# Fitting a minibinder to an octopus globin

A glycine, the one amino acid without a side chain, sits where a loop enters a helix on our target, a globin from octopus. The site runs from there across a helical surface rich in lysines, which a 91-residue minibinder covers with its helices 1 and 4.

Target sequence: MPAKDEEDVDPATGLMVKEKAAIVESWKYVLPNQKVESIAFFEKLFTTYPQYIDYFPKFKGKQLAEMKEMGSFVLHAKSVFTALTAIVNNLDNADYLVKLLLKTGKDHKMRGVPKQAFRNLALVFMDFMEERLGSNFTPLAKSSWEKALAVVVDVCHKGMTDE

Starting binder: PSEAYLKDMKETLVEQFYDMAMDEAEGLSKEDAEELRKKAESIETLREILSVLKEAFKNLPVKDEDKPSVELKLKQMEEGIEFYEEEEAEQ

Here is the predicted structure of the unmutated complex.
């Protein structure tokens, strides 16, 4: 078998080998401080899209400064990063990812979360990564994450409609 | 971390545990899930129940399509318990 060229494209995801590598390498800047980073991400999400606070009954009517001191806020933020880490760890396992993301979409539809929320979360994530990584969020990493998140959103949306 | 912070985190872990048991363990009845939730009074109890669920996952017919989601939820639960323990140790 010939060795993979770094520009070889995975037909299931549309990602080149080098794009998958850029995603993995960029995520390494987040992993050492997941508590701090996940809180910062959740804070950015609710600052940008305050209407999503209402999907969390414990947060309804609370100021963001108060929410950040709640165990539930921190735990939910960490759980999102565990899911993102699972995606990053399985970029070479499209069957696993598709199954995971279809179920993710289905579960969120059952909770009444709108399809647009997945797109908006992806936009906030891109802003978060650029802010937190600075120059370590290279042009290749940025374009690679945009591609990956477009696939993630698309499959989640499919899970919301194919039930 | 305050007692209220830790209590809120534990309550959230218990709710996540219940939701996982009701939604993902297809061989588990609603009555069994409610009994497990009532037993989840401490973090030690949650670790015991998580261990039981992991073993049950090996033996119960979970749909192939749902296996990645179940694995992620078990990992989220495990990491959530670890996180609670780290926070408690700093108290």
């Amino acid at each position: 078998m010939p060795a993979k060229d770094e520009e070889d494209v995975d037909p299931a995801t549309g990602l080149m080998v080098k794009e998958k590598a850029a995603i993995v390498e960029s995520w390494k800047y987040v992993l050492p401080n997941q508590k701090v980073e996940s809180i910062a991400f959740f804070e950015k999400l609710f600052t940008t899209y305050p209407q999503y606070i209402d999907y969390f009954p414990k947060f309804k009517g609370k100021q963001l400064a108060e929410m950040k001191e709640m165990g539930s806020f921190v735990l939910h933020a960490k759980s999102v990063f565990t899911a993102l880490t699972a995606i990053v760890n399985n970029l070479d396992n499209a069957d696993y990812l598709v199954k995971l993301l279809l179920k993710t979409g289905k579960d969120h539809k059952m909770r009444g979360v709108p399809k647009q929320a997945f797109r908006n979360l992806a936009l906030v994530f891109m802003d978060f990564m650029e802010e937190r990584l600075g120059s370590n969020f290279t042009p290749l990493a940025k374009s690679s994450w945009e591609k990956a998140l477009a696939v993630v959103v698309d499959v989640c949306h499919k899970g919301m409609t194919d039930e | 971390p305050s007692e209220a912070y830790l209590k809120d985190m534990k309550e959230t872990l218990v709710e996540q545990f219940y939701d996982m048991a009701m939604d993902e363990a297809e061989g588990l009845s609603k009555e069994d899930a409610e009994e497990l939730r009532k037993k989840a009074e401490s973090i030690e109890t949650l670790r015991e129940i998580l261990s039981v669920l992991k073993e049950a996952f090996k033996n119960l017919p979970v749909k192939d399509e749902d296996k990645p989601s179940v694995e992620l939820k078990l990992k989220q639960m495990e990491e959530g318990i670890e996180f609670y323990e780290e926070e408690e140790a700093e108290q």

Every structure and binding effect here comes from computation, not measurement. Each mutant is compared with the parent sequence, meaning the best binder so far.

## Helices 1 and 4 across the site

The first mutant combines Gln16Met, Asp66Tyr, Gln76Thr and Glu87His, and predicted binding is improved. Met16 now lies against target Leu75, while Tyr66 rests on target Lys103 and hydrogen bonds to Lys106; both replace residues that hardly reached the globin. Thr76 keeps only its packing with target Ser79, and His87 gives up a salt bridge to target Lys35. The new packing plausibly outweighs these losses. All four changes enter the parent sequence.

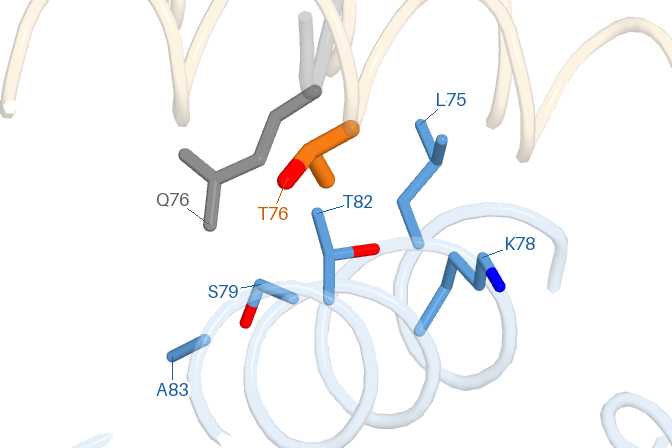
Gln76Thr beside target Ser79 and Thr82, with the old side chain gray, the new one orange and target residues blue. Here and below, any dashes link polar atoms that lie close in one sampled model; the discussion ignores those that don't recur across predictions.

Relative to this parent, Asp8Leu with Thr12Asp is predicted to bind far worse. Asp8 forms a salt bridge with target Lys58 and hydrogen bonds to the backbone of target Gly71 and Ser72, while Thr12 lies against target Ser72 and Leu75. The mutant cannot be placed reliably, but leucine's side chain cannot make those bonds, and Asp12 would put a charge beside a nonpolar residue.

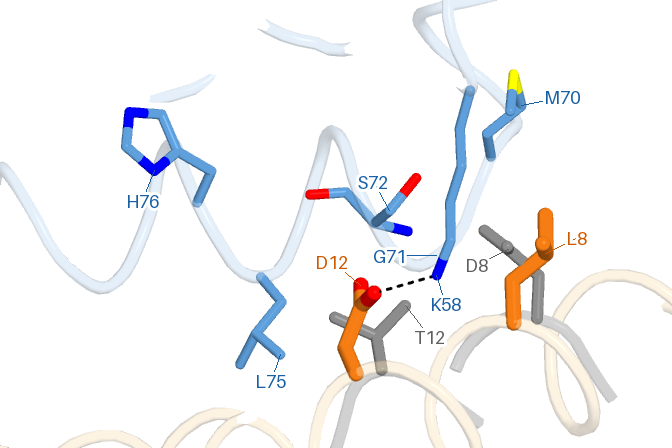
Asp8Leu and Thr12Asp near target Lys58, Gly71, Ser72 and Leu75.

The binder carrying Met9Asn, Glu11Gly, Glu24Ser and Thr76Ile is expected to grip about as tightly as the parent. Positions 11 and 24 lose salt bridges to target Lys58 and Lys103, and Asn9 loses target Leu75, while Ile76 adds contact with target Thr82. Either these bridges matter little or the gains offset them. The parent stays, as it does after any tie.

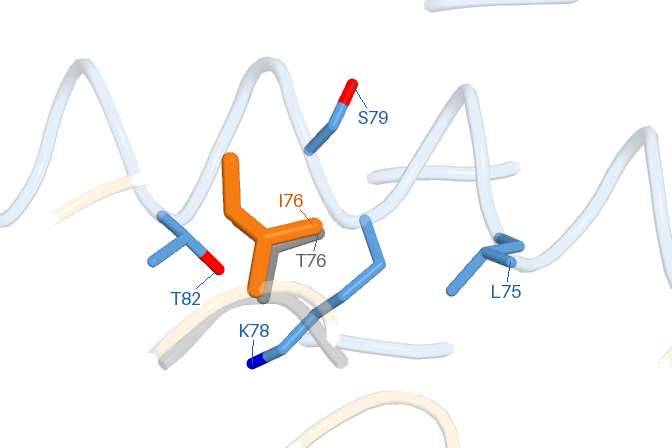
Thr76Ile beside target Ser79 and Thr82.

With Asp23Met and Glu79Tyr, predicted binding is impaired. Met23 trades a salt bridge with target Lys103 for contact with target Met110. Tyr79 still leans on target Lys78, but loses the charge pairing and a hydrogen bond to target Thr82. Packing seems a poor substitute for at least one of these acids.

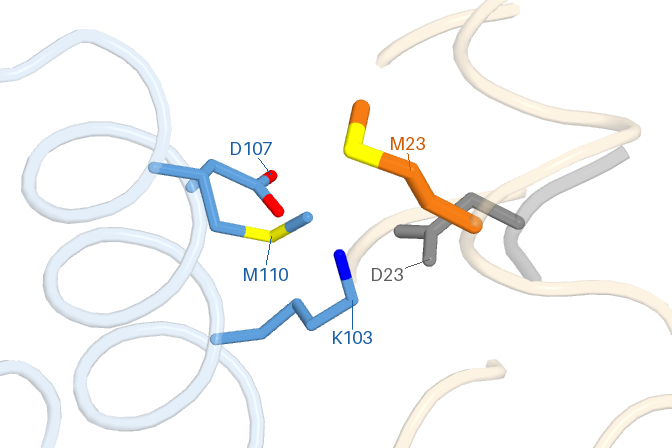
Asp23Met among target Lys103, Asp107 and Met110.

## Helix 1 and the target's glycine

Compared with the parent, the mutant with Tyr5Phe, Thr12Gly, Leu13Ile and Asp23Ser is predicted to bind about the same. Phe5 covers target Glu69, Met70, Gly71 and Val74 just as tyrosine does, suggesting that the hydroxyl is dispensable. Gly12 nearly loses target Leu75 as Ile13 gains it, and Ser23 meets target Lys103 with a hydrogen bond instead of a salt bridge.

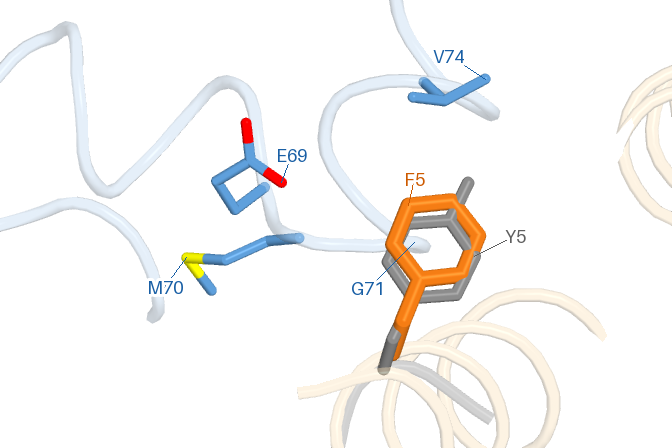
Tyr5Phe against target Glu69, Met70, Gly71 and Val74.

The Asp8Pro and Glu11Ala form has a far weaker computed grip. Both original salt bridges to target Lys58 vanish, and Pro8 only grazes target Gly71 and Ser72. Binder Glu15 picks up the lysine, evidently without making up the loss. Proline may also distort helix 1.

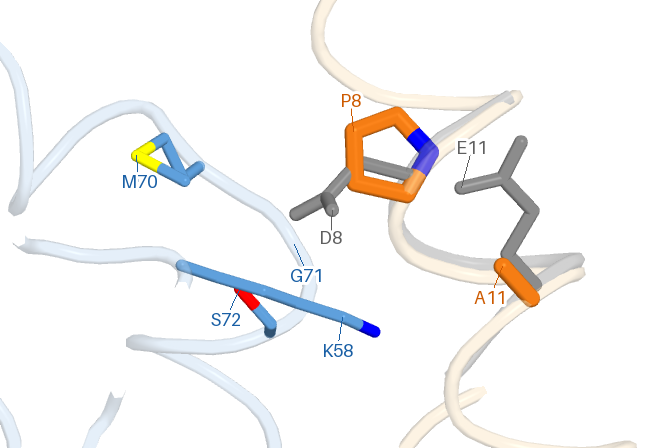
Asp8Pro and Glu11Ala near target Lys58, Gly71 and Ser72.

## Helix 4 and the polar contacts of helix 1

Under Asp8Thr, Glu71Trp, Leu72Met and Phe83Trp, predicted binding is roughly preserved. Thr8 has no salt bridge, yet keeps the hydrogen bonds to the backbone of target Gly71 and Ser72, which hints that they matter more than charge. Met72 and Trp83 cover the same target residues as their predecessors, while Trp71 loses a hydrogen bond to target Tyr96.

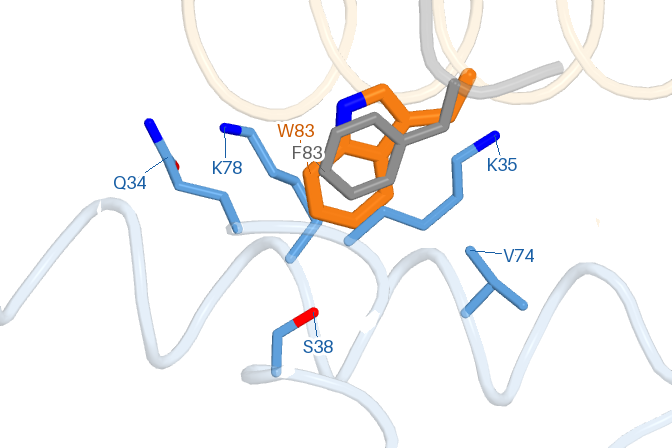
Phe83Trp among target Gln34, Lys35, Val74 and Lys78.

Against the parent, the combination of Asp64Phe, Ser69Glu, Thr76Gln and His87Trp is expected to bind worse. Phe64 abandons a salt bridge to target Lys99. Glu69 brings negative charge near target Asp107, whose salt bridge with binder Lys73 also disappears. Gln76 recovers its original contacts and Trp87 hardly reaches the target, so poorer charge pairing is a likely cause.

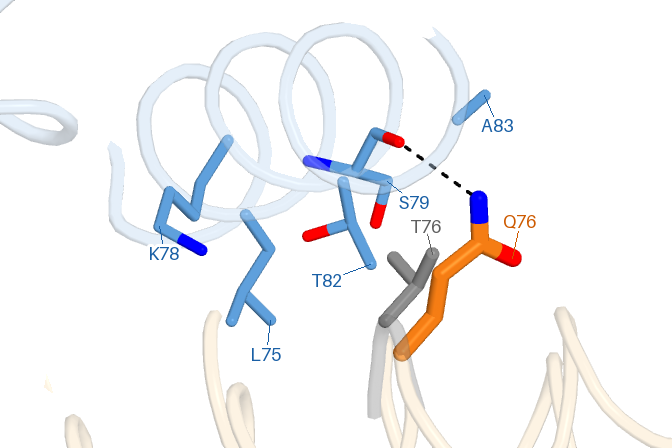
Thr76Gln beside target Ser79 and Thr82.

The Asp8Ser and Ser69Val form is modelled to hold the target about as tightly as the parent. Like threonine, Ser8 keeps the bonds to the target backbone, while binder Glu15 pairs with target Lys58. Val69 adds contact with target Leu100 without bringing a charge near Asp107, though no net benefit appears.

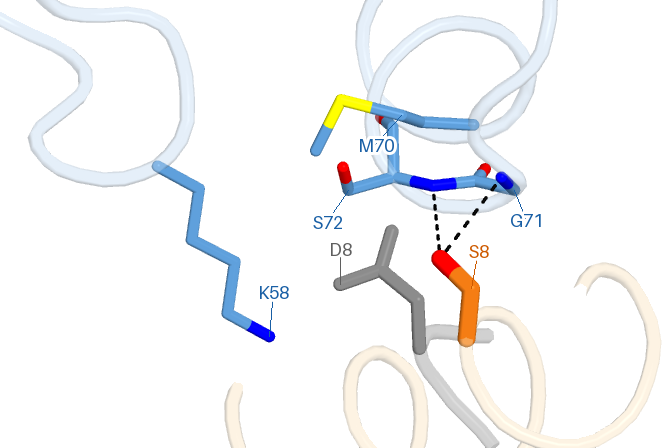
Asp8Ser near target Lys58, Gly71 and Ser72.

With Asp8Ala and Glu79Gln, computed binding is greatly impaired. Alanine is serine without the hydroxyl, and it makes none of the bonds to target Gly71 and Ser72. Gln79 keeps its hydrogen bond to target Thr82 but loses the salt bridge to target Lys78. The contrast with serine points to position 8, although both changes may contribute.

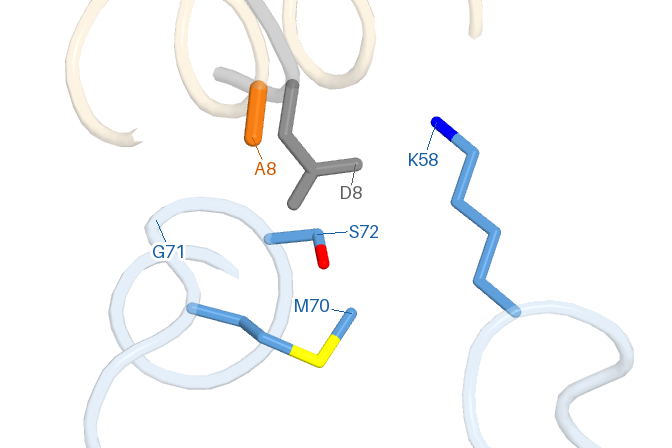
Asp8Ala near target Lys58, Gly71 and Ser72.

## The patch around target Leu100

Relative to the parent, the mutant with Glu11Asp, Asp64Glu, Leu72Phe and Lys75Arg is predicted to bind about equally well. Phe72 keeps leucine's contacts with target Thr82, Ala83 and Leu100 and adds Ser79, while Arg75 stays on target Thr82. The two exchanged acids lose their salt bridges to target Lys58 and Lys99: conserving charge does not guarantee the same geometry.

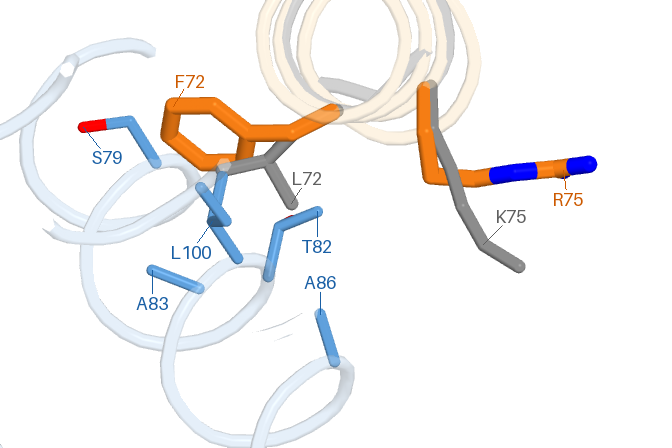
Leu72Phe and Lys75Arg near target Ser79, Thr82, Ala83 and Leu100.

The binder with Tyr5Thr, Pro68Asn, Glu71Met and Leu72His is expected to grip far less tightly. Thr5 replaces the ring's broad packing with a hydrogen bond to the backbone of target Glu69. Asn68 retains target Tyr96 but loses Lys99 and Leu100, and Met71 has no lasting contact. His72 keeps leucine's neighbours, but sets a polar ring among largely nonpolar groups. Poorer hydrophobic packing on both helices is a reasonable explanation.

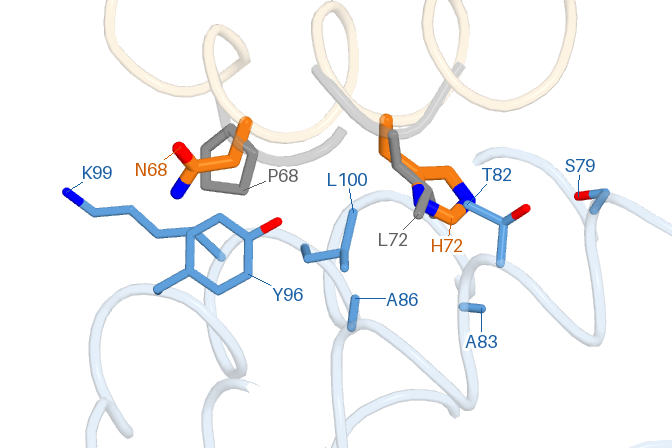
Leu72His and Pro68Asn near target Thr82, Ala83, Tyr96, Lys99 and Leu100.

## Around target Leu75 and Lys35

Under Leu13Ile and His87Met, predicted binding is improved. Ile13 settles against target Leu75, which leucine only brushes in the parent. Met87 makes no stable contact, where histidine faintly touched target Lys35. Better packing is a tempting explanation, but Leu13Ile also appeared in an earlier tie and is never tested alone. Both changes join the parent sequence.

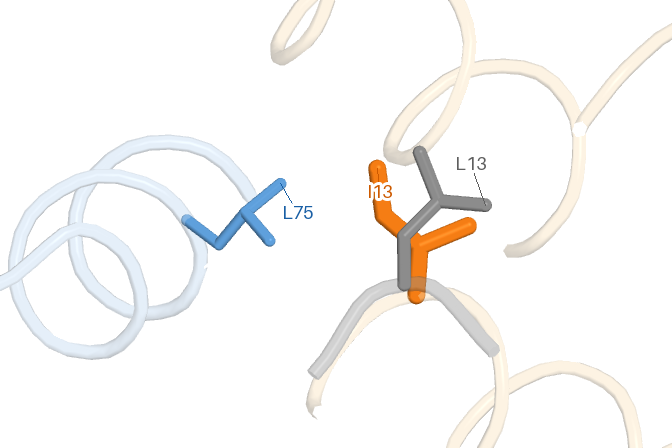
Leu13Ile beside target Leu75.

Compared with this new parent, the mutant with Asp8Glu, Met9Asn, Glu24His and Glu86Asp is computed to bind worse. Glu8 keeps the hydrogen bonds to the target backbone, but positions 8, 24 and 86 lose their salt bridges to target Lys58, Lys103 and Lys35. Asn9 only skims target Gly71 and Leu75, and binder Tyr5 loses some packing. These losses probably add up.

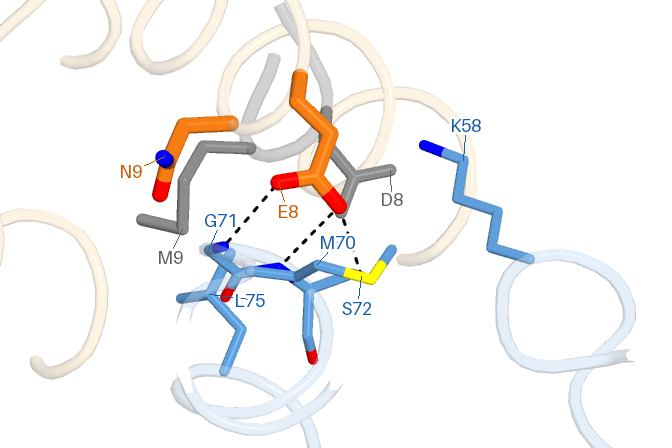
Asp8Glu and Met9Asn near target Lys58, Gly71, Ser72 and Leu75.

The form with Asp8Tyr, Glu11Ser, Ile13Ala and Pro68Gln has a far weaker predicted grip. No trustworthy arrangement of the complex emerges, so its contacts are unknown. Tyrosine is probably too bulky for the place Asp8 occupies, and the other changes remove side chains that met target Lys58, Leu75 and the patch around Leu100.

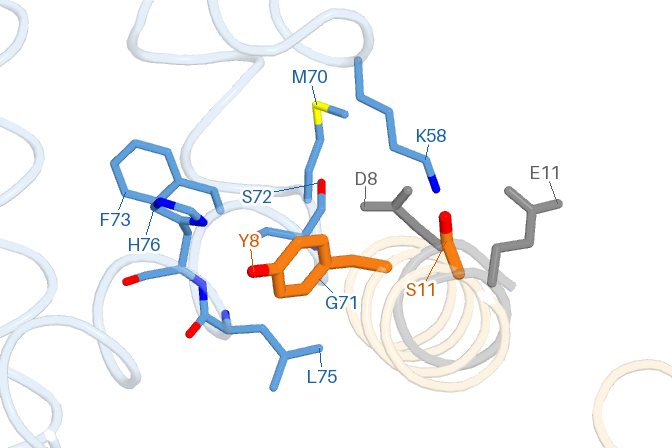
Asp8Tyr and Glu11Ser, laid onto the parent's pose, near target Lys58, Gly71 and Ser72.

## The whole interface

The best design by prediction carries Leu13Ile, Gln16Met, Asp66Tyr, Gln76Thr and Glu87Met relative to the start, and its interface is modelled with confidence.

Final binder: PSEAYLKDMKETIVEMFYDMAMDEAEGLSKEDAEELRKKAESIETLREILSVLKEAFKNLPVKDEYKPSVELKLKTMEEGIEFYEEMEAEQ

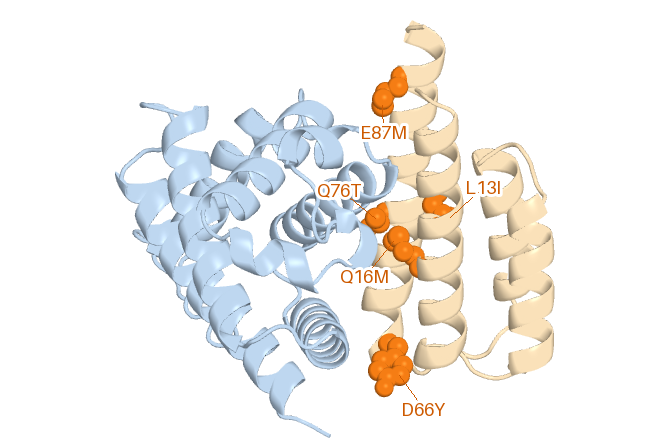
The final complex, with the target pale blue, the binder pale orange and side chains that differ from the start as orange spheres.

Because every mutant combines changes, lessons about single positions are inferences. On binder helix 1, the predictions favor a small hydrogen-bonding side chain at position 8 (Asp, Ser or Thr) facing the backbone of target Gly71 and Ser72. Such residues commonly satisfy the free amide groups at the start of a helix. Around it, they favor an aromatic ring at position 5 and nonpolar contact with target Leu75, as from Met9 and Ile13.

On binder helix 4, they favor Pro68 and a sizeable nonpolar residue at 72 (Leu, Met or Phe) over target Leu100, with Tyr66 against target Lys103. The acids at binder positions 64, 79 and 86 seem worth keeping opposite target Lys99, Lys78 and Lys35, although some salt bridges, including those from positions 11 and 64, can be lost at little predicted cost.

The predictions disfavor nonpolar or bulky residues at position 8, polar replacements for Pro68, an added acid near target Asp107, and removing hydrophobic packing from both helices at once.